# Designing a minibinder against a bacterial thioredoxin-like fold domain-containing protein

The target, a bacterial thioredoxin-like fold domain-containing protein: MSHSHPPEVLFLLATGCHHCPMVLESLTQQLKQGDIARLDAINIVNSPEVAQQLGVRSVPWTRIGRFELDGVLSPKEVAQWVERAGLETGVADYFSESLAAQRSDKVIRWLEDSPEDLQALLVLQQNDATPMAARIGIGVVMEQLEGDPRLSHALPTLITLSRSKQANIRADVAHYLGLTHHPDARPVLLQMANDSHPDVREIAEESLVLLNNASG

The starting binder: MEDLIEEIEEIIKELKKFMAKNKGGGTIQAIRMLIRMLKRARSEEELEKFAKELREYFDNFKKEYEERER

Computed backbone of the complex, before any changes:
């Protein structure tokens, strides 16, 4: 029995929502099985302020633990997200799917409260299975956070990844190091400016210029 | 094949033009990433998968841009 910390679920529905009954039934089954600790189902016709406060524009809408999931979820998807809520790796799955849907706003909001989870973005960077849109989305998030002190949470891992055997990872890391605006990125970028791969060298040189401009 | 590669390169070129009109901070890096991914494809099957993902990305990018203009 792995229910020591099963997730709590918030489900928003509306009268006449065609797809809401199936999602609600799936969530109810998870509750009956003990896989979720609590299910709050709110009809937003009667409580429109809940949708407004959460920025929810359509139903069905489901929050499992901290995962905000827009749209229709199949029973399999409901079970999958409930399982992910109990896994340390679930954050990377949430980030990957959010970025693949071009919802970097979800990732940035998460990082406002939990900047240590920048590590999950770097896990995705290293994973060959990460979809193209999610890989690009990591860059979007990092660029939106340029110069933000929260990027220091990523710095130790970025330094390690600067020595990756994969040139594509080193190239992305050279870019991200510049975005940190952190002085500890400079010696790493100086070394990467001598990298064997021309893309890594070019990006490292651009990032050194960026660091120079940020320091004034 | 060569026809598929040419199609992919045209989509990347169009994406680059579209990104230049949107002052997105990752425009050059996204293009560099796509070119590296294209160079790593080793079979027609991998190229077809790349092209499908690229078309989907470009379509979603254009839709998001149009929504921001409103």
């Amino acid at each position: 029995m792995s229910h020591s910390h099963p997730p709590e679920v918030l489900f928003l529905l509306a009268t006449g929502c065609h797809h809401c009954p199936m999602v609600l039934e799936s969530l109810t089954q998870q509750l009956k099985q003990g896989d979720i600790a609590r299910l709050d189902a709110i009809n937003i016709v009667n409580s429109p302020e809940v949708a407004q406060q959460l920025g929810v524009r359509s139903v069905p809408w489901t929050r499992i633990g901290r995962f905000e999931l827009d749209g229709v979820l199949s029973p399999k998807e409901v079970a999958q997200w409930v399982e992910r809520a109990g896994l340390e790796t679930g954050v990377a799955d949430y980030f990957s799917e959010s970025l693949a849907a071009q919802r970097s706003d979800k990732v940035i909001r998460w990082l406002e409260d939990s900047p240590e989870d920048l590590q999950a973005l770097l896990v995705l960077q290293q994973n060959d299975a990460t979809p193209m849109a999610a890989r690009i989305g990591i860059g979007v998030v990092m660029e939106q956070l340029e110069g933000d002190p929260r990027l220091s949470h990523a710095l130790p891992t970025l330094i390690t990844l600067s020595r990756s055997k994969q040139a594509n990872i080193r190239a992305d890391v050279a870019h991200y190091l510049g975005l940190t605006h952190h002085p500890d990125a400079r010696p790493v970028l100086l070394q990467m400016a001598n990298d064997s791969h021309p893309d890594v060298r070019e990006i490292a040189e651009e990032s050194l210029v960026l660091l120079n401009n940020a320091s004034g | 094949m060569e026809d598929l590669i040419e199609e992919i390169e045209e989509i990347i070129k169009e994406l680059k033009k579209f990104m230049a009109k949107n002052k997105g901070g990752g425009t050059i890096q996204a293009i560099r990433m796509l070119i590296r991914m294209l160079k790593r494809a080793r079979s027609e099957e991998e190229l077809e998968k790349f092209a499908k993902e690229l078309r989907e990305y470009f379509d979603n990018f254009k839709k998001e841009y149009e929504e921001r203009e409103r």

Every structure and outcome here is a computed prediction, and no affinity has been measured.

## Trp25, Ile50, Arg54 and Arg57

The starting binder is the template, the best design so far, against which a variant is judged. This variant has tryptophan in place of Gly25 in helix 2 and, in helix 3, isoleucine in place of Phe50 and arginine in place of both Leu54 and Tyr57. Gly25 grazes target Glu143, while Phe50 and Leu54 pack against target Met132. Tyr57 lies against target Gln102, Ala133 and Ile136, with a backbone hydrogen bond to Gln102.

These replacements are expected to weaken binding greatly. No reliable complex emerges, perhaps because the arginines bring charge to a largely nonpolar patch.

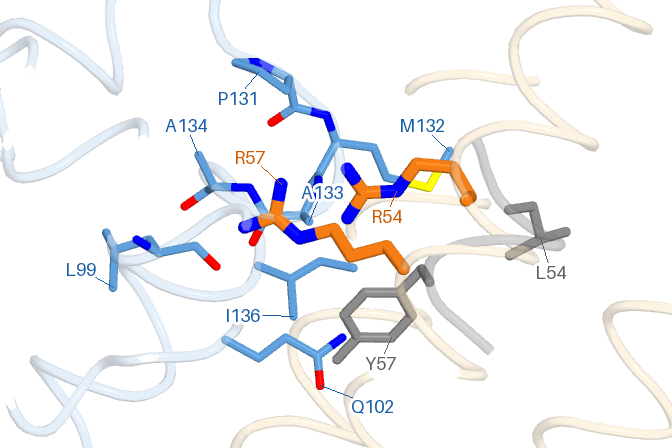
Arginine in place of Leu54 and Tyr57, overlaid on the template's pose near target Gln102, Met132 and Ile136, with old side chains gray, new ones orange and target residues blue. Dashes in these pictures mark polar contacts in a single prediction; the text goes by what most predictions agree on, which may be fewer bonds.

## Glu32, Phe37, Asp53 and Gly57

Here the binder has glutamate in place of Arg32, phenylalanine in place of Met37, aspartate in place of Glu53 and glycine in place of Tyr57. Arg32 forms salt bridges with target Glu202 and Glu206, Met37 and Glu53 touch target Met132, and Tyr57 covers the neighboring patch.

In this binder, the changes sharply reduce predicted binding, leaving its placement uncertain. Glu32 would probably repel the target's glutamates, and glycine both removes a packing ring and tends to destabilize helices.

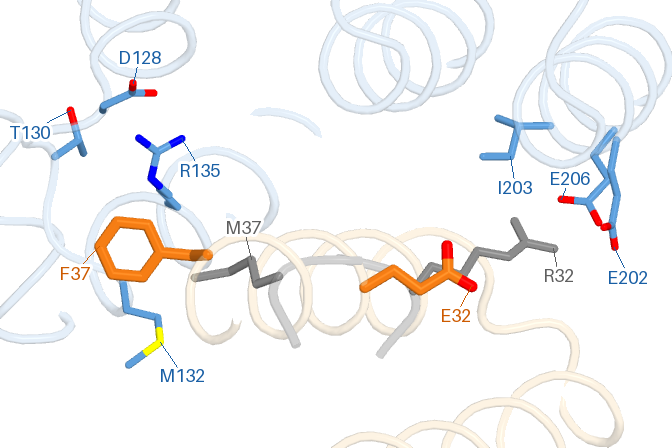
Phenylalanine in place of Met37 and glutamate in place of Arg32, with target Met132, Glu202 and Glu206.

## Asn36, Val37, Trp50 and His61

This variant carries asparagine in place of Arg36, valine in place of Met37, tryptophan in place of Phe50 and histidine in place of Phe61. Arg36 pairs with target Asp172, Met37 and Phe50 contact target Met132, and Phe61 brushes target Gln102.

Modeling suggests that the binder loses much of its affinity. No dependable pose is found; reshaping two side chains around Met132 may spoil the fit.

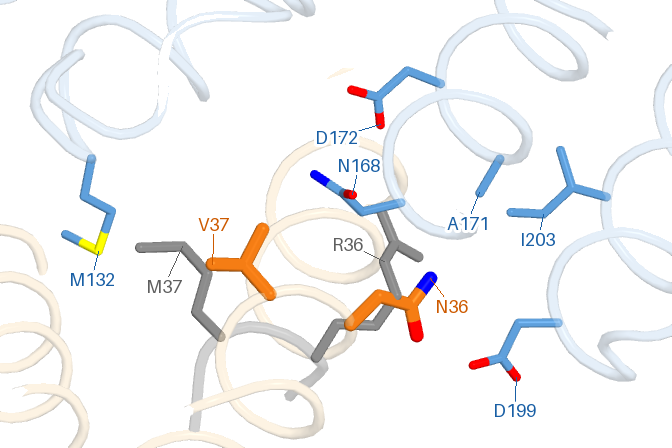
Asparagine in place of Arg36 and valine in place of Met37, with target Met132 and Asp172.

## Glu25, Ser29, Arg33 and Gln60

Next come glutamate in place of Gly25, serine in place of Gln29, arginine in place of Met33 and glutamine in place of Asn60. On the target, Gly25 skims Glu143, Gln29 rests on His175, Met33 on Arg135 and Ile136, and Asn60 on Gln102.

Carrying these, the variant is probably a far weaker binder than the template, and it lacks a convincing pose. Like charges could be responsible, with Arg33 near target Arg135 and Glu25 near target Glu143.

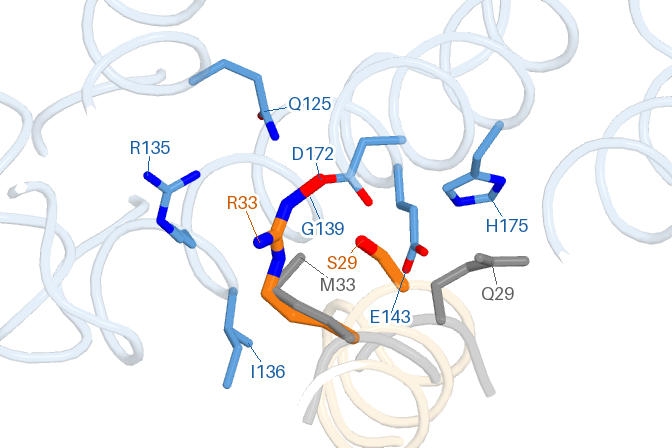
Arginine in place of Met33 and serine in place of Gln29, with target Arg135, Ile136 and His175.

## Tyr36, Gln60 and Asp64

The binder takes tyrosine in place of Arg36, glutamine in place of Asn60 and aspartate in place of Glu64. Arg36 is the partner of target Asp172; Asn60 packs on target Gln102, which Glu64 only just reaches.

Relative to the template, this variant is predicted to bind far worse. Its position is unresolved, and a rigid ring may fit poorly where the flexible arginine lay.

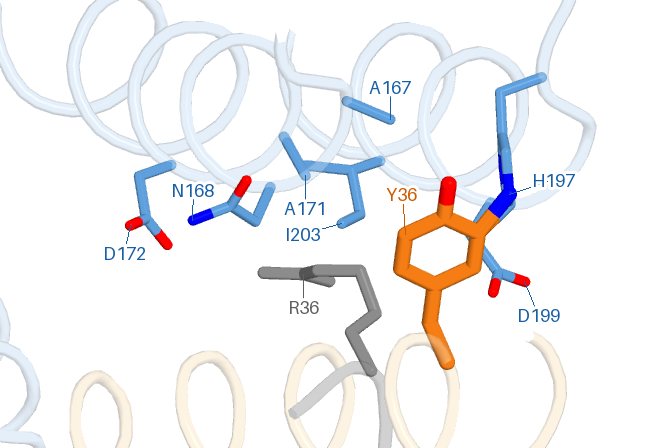
Tyrosine in place of Arg36, with target Asn168, Asp172 and Ile203.

## Tyr32, His36 and Arg64

The replacements are tyrosine in place of Arg32, histidine in place of Arg36 and arginine in place of Glu64. The original arginines pair with target Glu202, Glu206 and Asp172, while Glu64 sits at the edge by target Gln102.

The predicted effect on binding is a large loss, with no trustworthy complex. Removing both positive charges from helix 2 plausibly leaves this acidic surface unmatched.

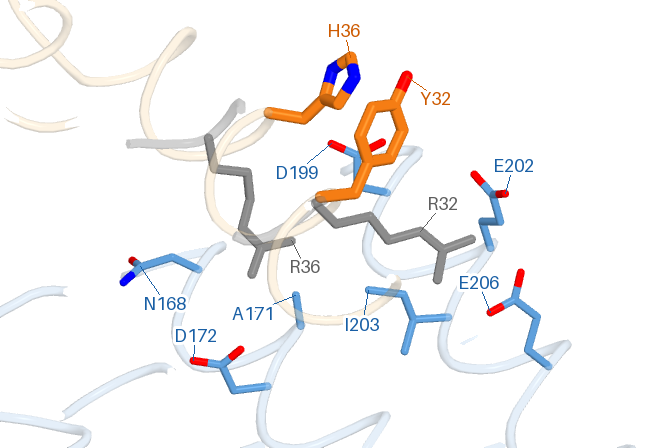
Histidine in place of Arg36 and tyrosine in place of Arg32, with target Asp172, Glu202 and Glu206.

## Ser29, Gln36 and Phe40

Helix 2 receives serine in place of Gln29, glutamine in place of Arg36 and phenylalanine in place of Arg40. Gln29 contacts target His175, Arg36 pairs with target Asp172, and Arg40 only grazes target Asp128, Gln166 and Asn168.

These replacements are expected to leave binding about as it is, so the template stays. Ser29 meets target Gly139 and Glu143, and Phe40 packs against target Ala167, Asn168 and His197. Gln36 makes little contact, and binder Arg32 loses target Glu202, but binder Lys39 gains a salt bridge to target Asp199. Gains and losses may cancel, and the Asp172 salt bridge appears dispensable in this setting.

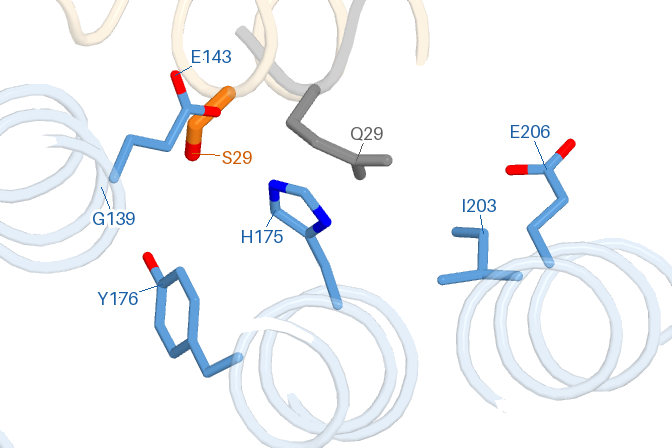
Serine in place of Gln29, with target Gly139, Glu143 and His175.

## Gln9, Ile34 and Phe40

This variant has glutamine in place of Glu9, isoleucine in place of Leu34 and phenylalanine in place of Arg40. Glu9, in helix 1, has no lasting target contact, Leu34 packs on target Met132 and Ile136, and Arg40 scarcely engages the target.

In this binder, the changes boost predicted binding, and the variant becomes the template. Ile34 keeps Ile136, while Phe40 settles against target Ala167, Asn168, Ala171 and His197. The pose shifts: binder Gln29 moves to target Glu143, Met33 reaches target Gly139 and Arg36 meets target His175. Binder Gly26 loses its hydrogen bond to Glu143, and Arg32 its bridge to target Glu202. The flat ring plausibly suits the alanine-lined surface, though its contribution is not isolated.

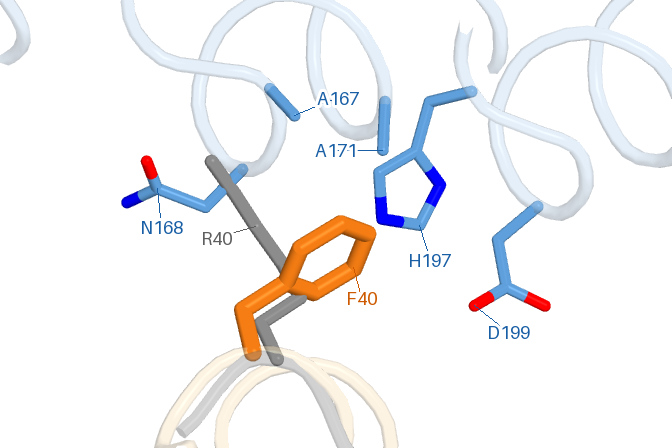
Phenylalanine in place of Arg40, with the old binder overlaid on the new pose beside target Ala167, Asn168, Ala171 and His197.

## Leu53, His54 and Phe57

Helix 3 takes leucine in place of Glu53, histidine in place of Leu54 and phenylalanine in place of Tyr57. Glu53 and Leu54 contact target Met132, and Tyr57 spans target Gln102, Ala133 and Ile136.

Modeling suggests a steep drop in affinity, with no clear docking position. Polar histidine may be a poor neighbor for Met132, although either other replacement could contribute.

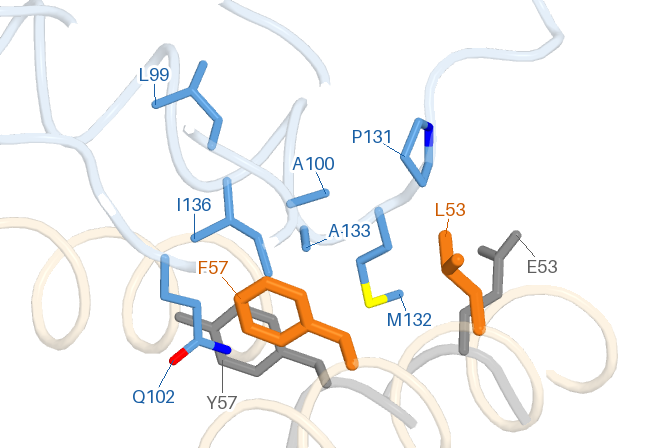
Leucine in place of Glu53 and phenylalanine in place of Tyr57, overlaid on the template's pose near target Gln102, Met132 and Ile136.

## Gln33, Leu40, Ser42 and Leu50

Here we have glutamine in place of Met33, leucine in place of both Phe40 and Phe50, and serine in place of the loop residue Arg42. On the target, Met33 covers Ile136 and Gly139, Phe40 occupies the Ala167 patch, Arg42 hydrogen-bonds to His197, and Phe50 touches Met132.

Carrying these, the variant is probably a weaker binder than the template. Gln33 retains only Ile136, Leu40 and Ser42 lose steady contact, and Leu50 hardly reaches Met132. The smaller side chains seem unable to span the gaps, and a new salt bridge from binder Arg32 to target Glu206 apparently cannot compensate.

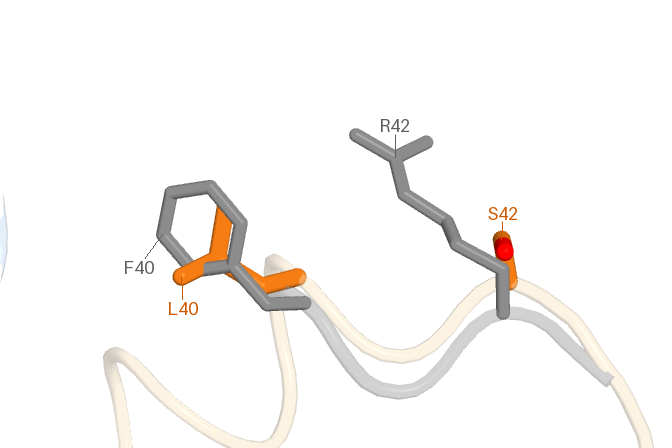
Leucine in place of Phe40 and serine in place of Arg42, with the old binder overlaid on the new pose and no target residue close enough to draw.

## Phe33, Tyr36, Thr40 and Met60

The binder carries phenylalanine in place of Met33, tyrosine in place of Arg36, threonine in place of Phe40 and methionine in place of Asn60. On the target, Met33 contacts Ile136 and Gly139, Arg36 contacts His175 and Ile203, Phe40 covers the Ala167 patch, and Asn60 brushes Ala100 through Gln102.

Relative to the template, it probably binds far worse, and no credible pose results. The new rings may crowd the interface while threonine leaves the Phe40 site underfilled.

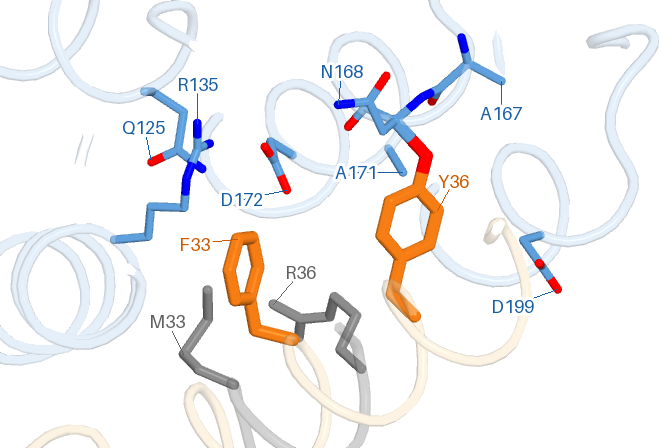
Tyrosine in place of Arg36 and phenylalanine in place of Met33, with target Arg135, Ala171 and Asp172.

## Gln30, Arg40 and Phe60

Now consider glutamine in place of Ala30, arginine in place of Phe40 and phenylalanine in place of Asn60. Ala30 lightly touches target Ile136 and Val140, Phe40 lies on the Ala167 patch, and Asn60 skims target Ala100 through Gln102.

The predicted result is a large loss of binding. In a shifted pose, Gln30 packs on Ile136 and Phe60 on Gln102. Arg40 hydrogen-bonds to target Gln166 and touches Asn168, but leaves target Ala167, Ala171 and His197. Binder Gln29, Arg36 and Lys39 lose target Glu143, His175 and Asp199, respectively. Losing the ring, or adding bulk at position 30, may unseat helix 2.

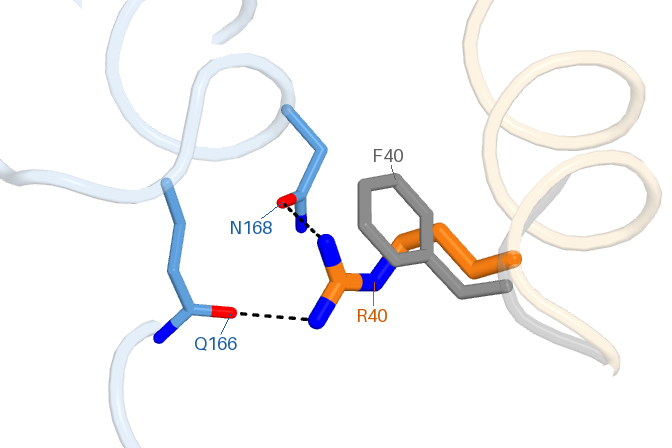
Arginine in place of Phe40, with the old binder overlaid on the new pose beside target Gln166 and Asn168.

## His25, Tyr32, Arg53 and Tyr54

This variant has histidine in place of Gly25, tyrosine in place of both Arg32 and Leu54, and arginine in place of Glu53. Gly25 has no steady contact, Arg32 now pairs with target Glu143, and Glu53 and Leu54 flank target Met132.

These replacements are expected to weaken binding severely, and the complex is poorly defined. Crowding around Met132 and the loss of a charge pair are both possible causes.

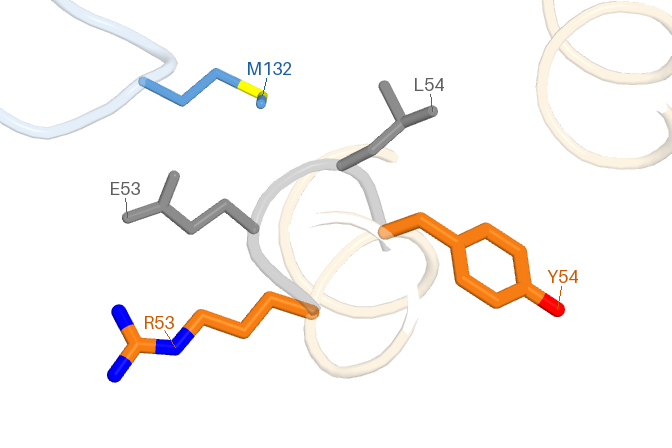
Arginine in place of Glu53 and tyrosine in place of Leu54, overlaid on the template's pose beside target Met132.

## Val29, Ile33, Thr43 and Ser68

The replacements are valine in place of Gln29, isoleucine in place of Met33, threonine in place of Ser43 and serine in place of Arg68. Gln29 packs on target Val140 and Glu143, and Met33 on target Ile136 and Gly139. Ser43, in the loop, and Arg68, in helix 3, make no steady target contact.

In this binder, the changes raise predicted affinity, and all four enter the template. Val29 and Ile33 keep their predecessors' partners, while Thr43 and Ser68 remain out of contact. Binder Met37 trades target Met132 for Ile136, and Phe40 also reaches target Asp199. Compact, branched side chains may fit the target helix more snugly, but the contacts alone do little to explain the gain.

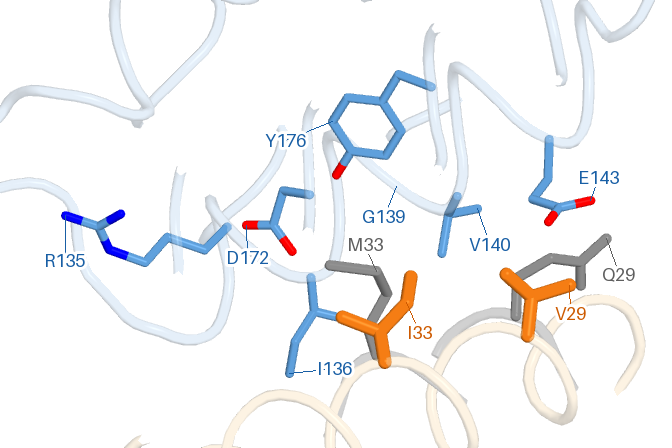
Isoleucine in place of Met33 and valine in place of Gln29, with target Ile136, Gly139, Val140 and Glu143.

## Arg39, Thr60 and Asn64

The binder receives arginine in place of Lys39, threonine in place of Asn60 and asparagine in place of Glu64. Lys39 rests against target Asp199, while Asn60 and Glu64 just reach target Gln102 and Ala101, respectively.

Modeling suggests that the binder gains affinity, and this variant becomes the template. Arg39 forms salt bridges with target Asp199 and Glu202, Thr60 packs on Ala101 and Gln102, and Asn64 hydrogen-bonds to the Ala101 backbone. Binder Glu53 gains a hydrogen bond to the target's Met132 backbone, though Phe61 loses Gln102. Arginine's broad charged group likely suits the paired carboxylates, but the helix 3 replacements may matter as much.

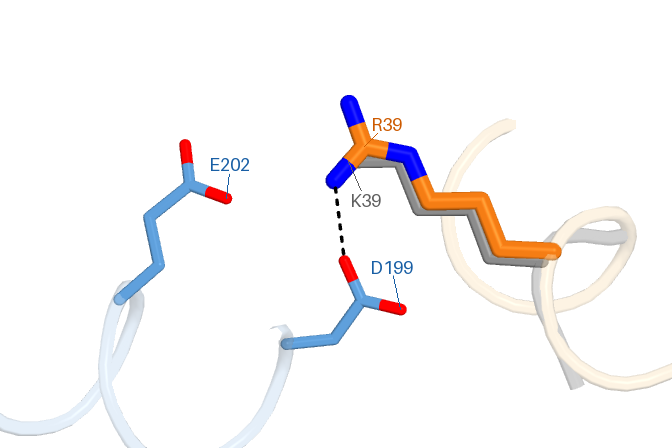
Arginine in place of Lys39, with target Asp199 and Glu202.

## Tyr29, Tyr36, Lys40 and Tyr53

This variant puts tyrosine in place of Val29, Arg36 and Glu53, and lysine in place of Phe40. On the target, Val29 contacts Val140 and Glu143, Phe40 covers the Ala167 patch, and Glu53 holds Met132. Arg36 pairs with target Asp172, hydrogen-bonds to His175 and packs on Ile203.

Carrying these, the variant is probably a much weaker binder than the template. It has no reliable pose, perhaps because bulky rings disrupt close contacts while lysine cannot supply Phe40's flat face.

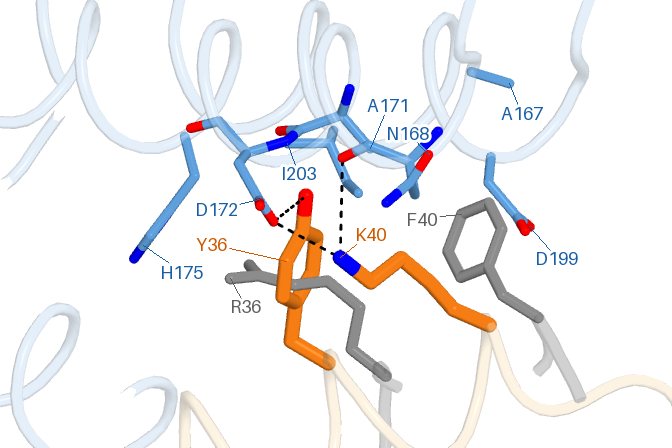
Tyrosine in place of Arg36 and lysine in place of Phe40, with target Ala167, Asp172 and His175.

## Ala37, Tyr40 and Leu57

Here the binder has alanine in place of Met37, tyrosine in place of Phe40 and leucine in place of Tyr57. Met37 packs on target Arg135 and Ile136, Phe40 on the Ala167 patch, and Tyr57 on target Gln102, Ala133 and Ile136.

Relative to the template, it is predicted to bind far worse, with no well-defined complex. Shrinking two side chains that cover Ile136 may open a gap, so the added hydroxyl at position 40 cannot be singled out.

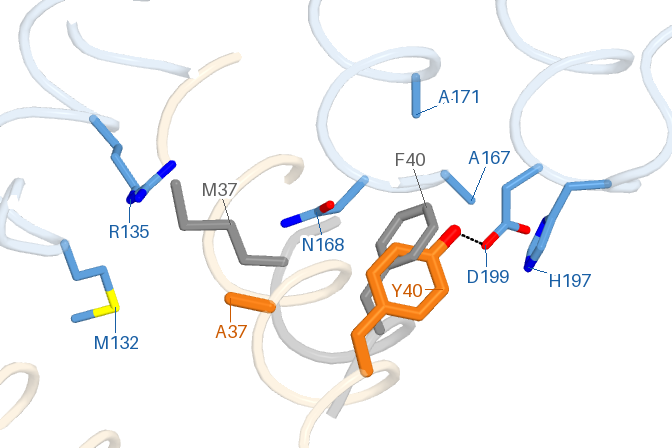
Tyrosine in place of Phe40 and alanine in place of Met37, with target Arg135, Ala167 and His197.

## The best design and what the target favors

The best design retains Gln9, Val29, Ile33, Ile34, Arg39, Phe40, Thr43, Thr60, Asn64 and Ser68. It has a confidently modeled interface and is predicted to bind far better than the starting binder.

Its sequence: MEDLIEEIQEIIKELKKFMAKNKGGGTIVAIRIIIRMLRFARTEEELEKFAKELREYFDTFKKNYEESER

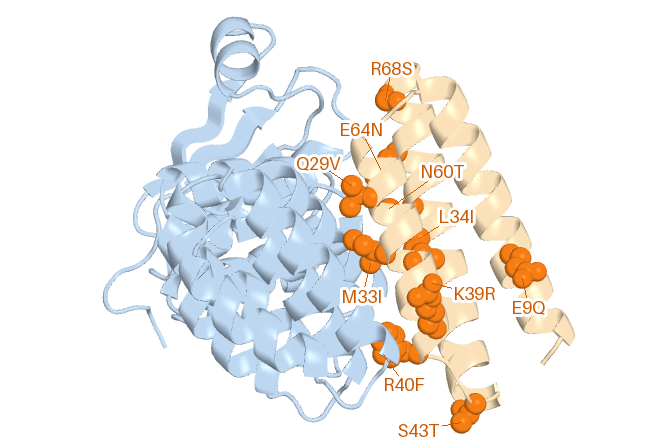
The whole final complex, with the target pale blue, the binder pale orange and side chains that differ from the start as orange spheres.

Because replacements come in groups, preferences at individual positions remain inferences. On binder helix 2, the predictions favor compact nonpolar residues at 29, 33 and 34 and methionine at 37, covering the target helix from Arg135 to Glu143. They favor phenylalanine at 40, against target Ala167, Asn168, Ala171 and His197, and arginine at 36 and 39, facing target Asp172, Asp199 and Glu202.

On binder helix 3, they favor keeping Phe50, Glu53 and Leu54 around target Met132, and Tyr57 across target Gln102, Ala133 and Ile136. Small polar residues at 60 and 64 suit the target's Ala101 and Gln102.

The predictions argue against rings at binder positions 32 and 36, positive charge at 33, 54 or 57, giving up Phe40, and shrinking the side chains that cover target Met132 and Ile136.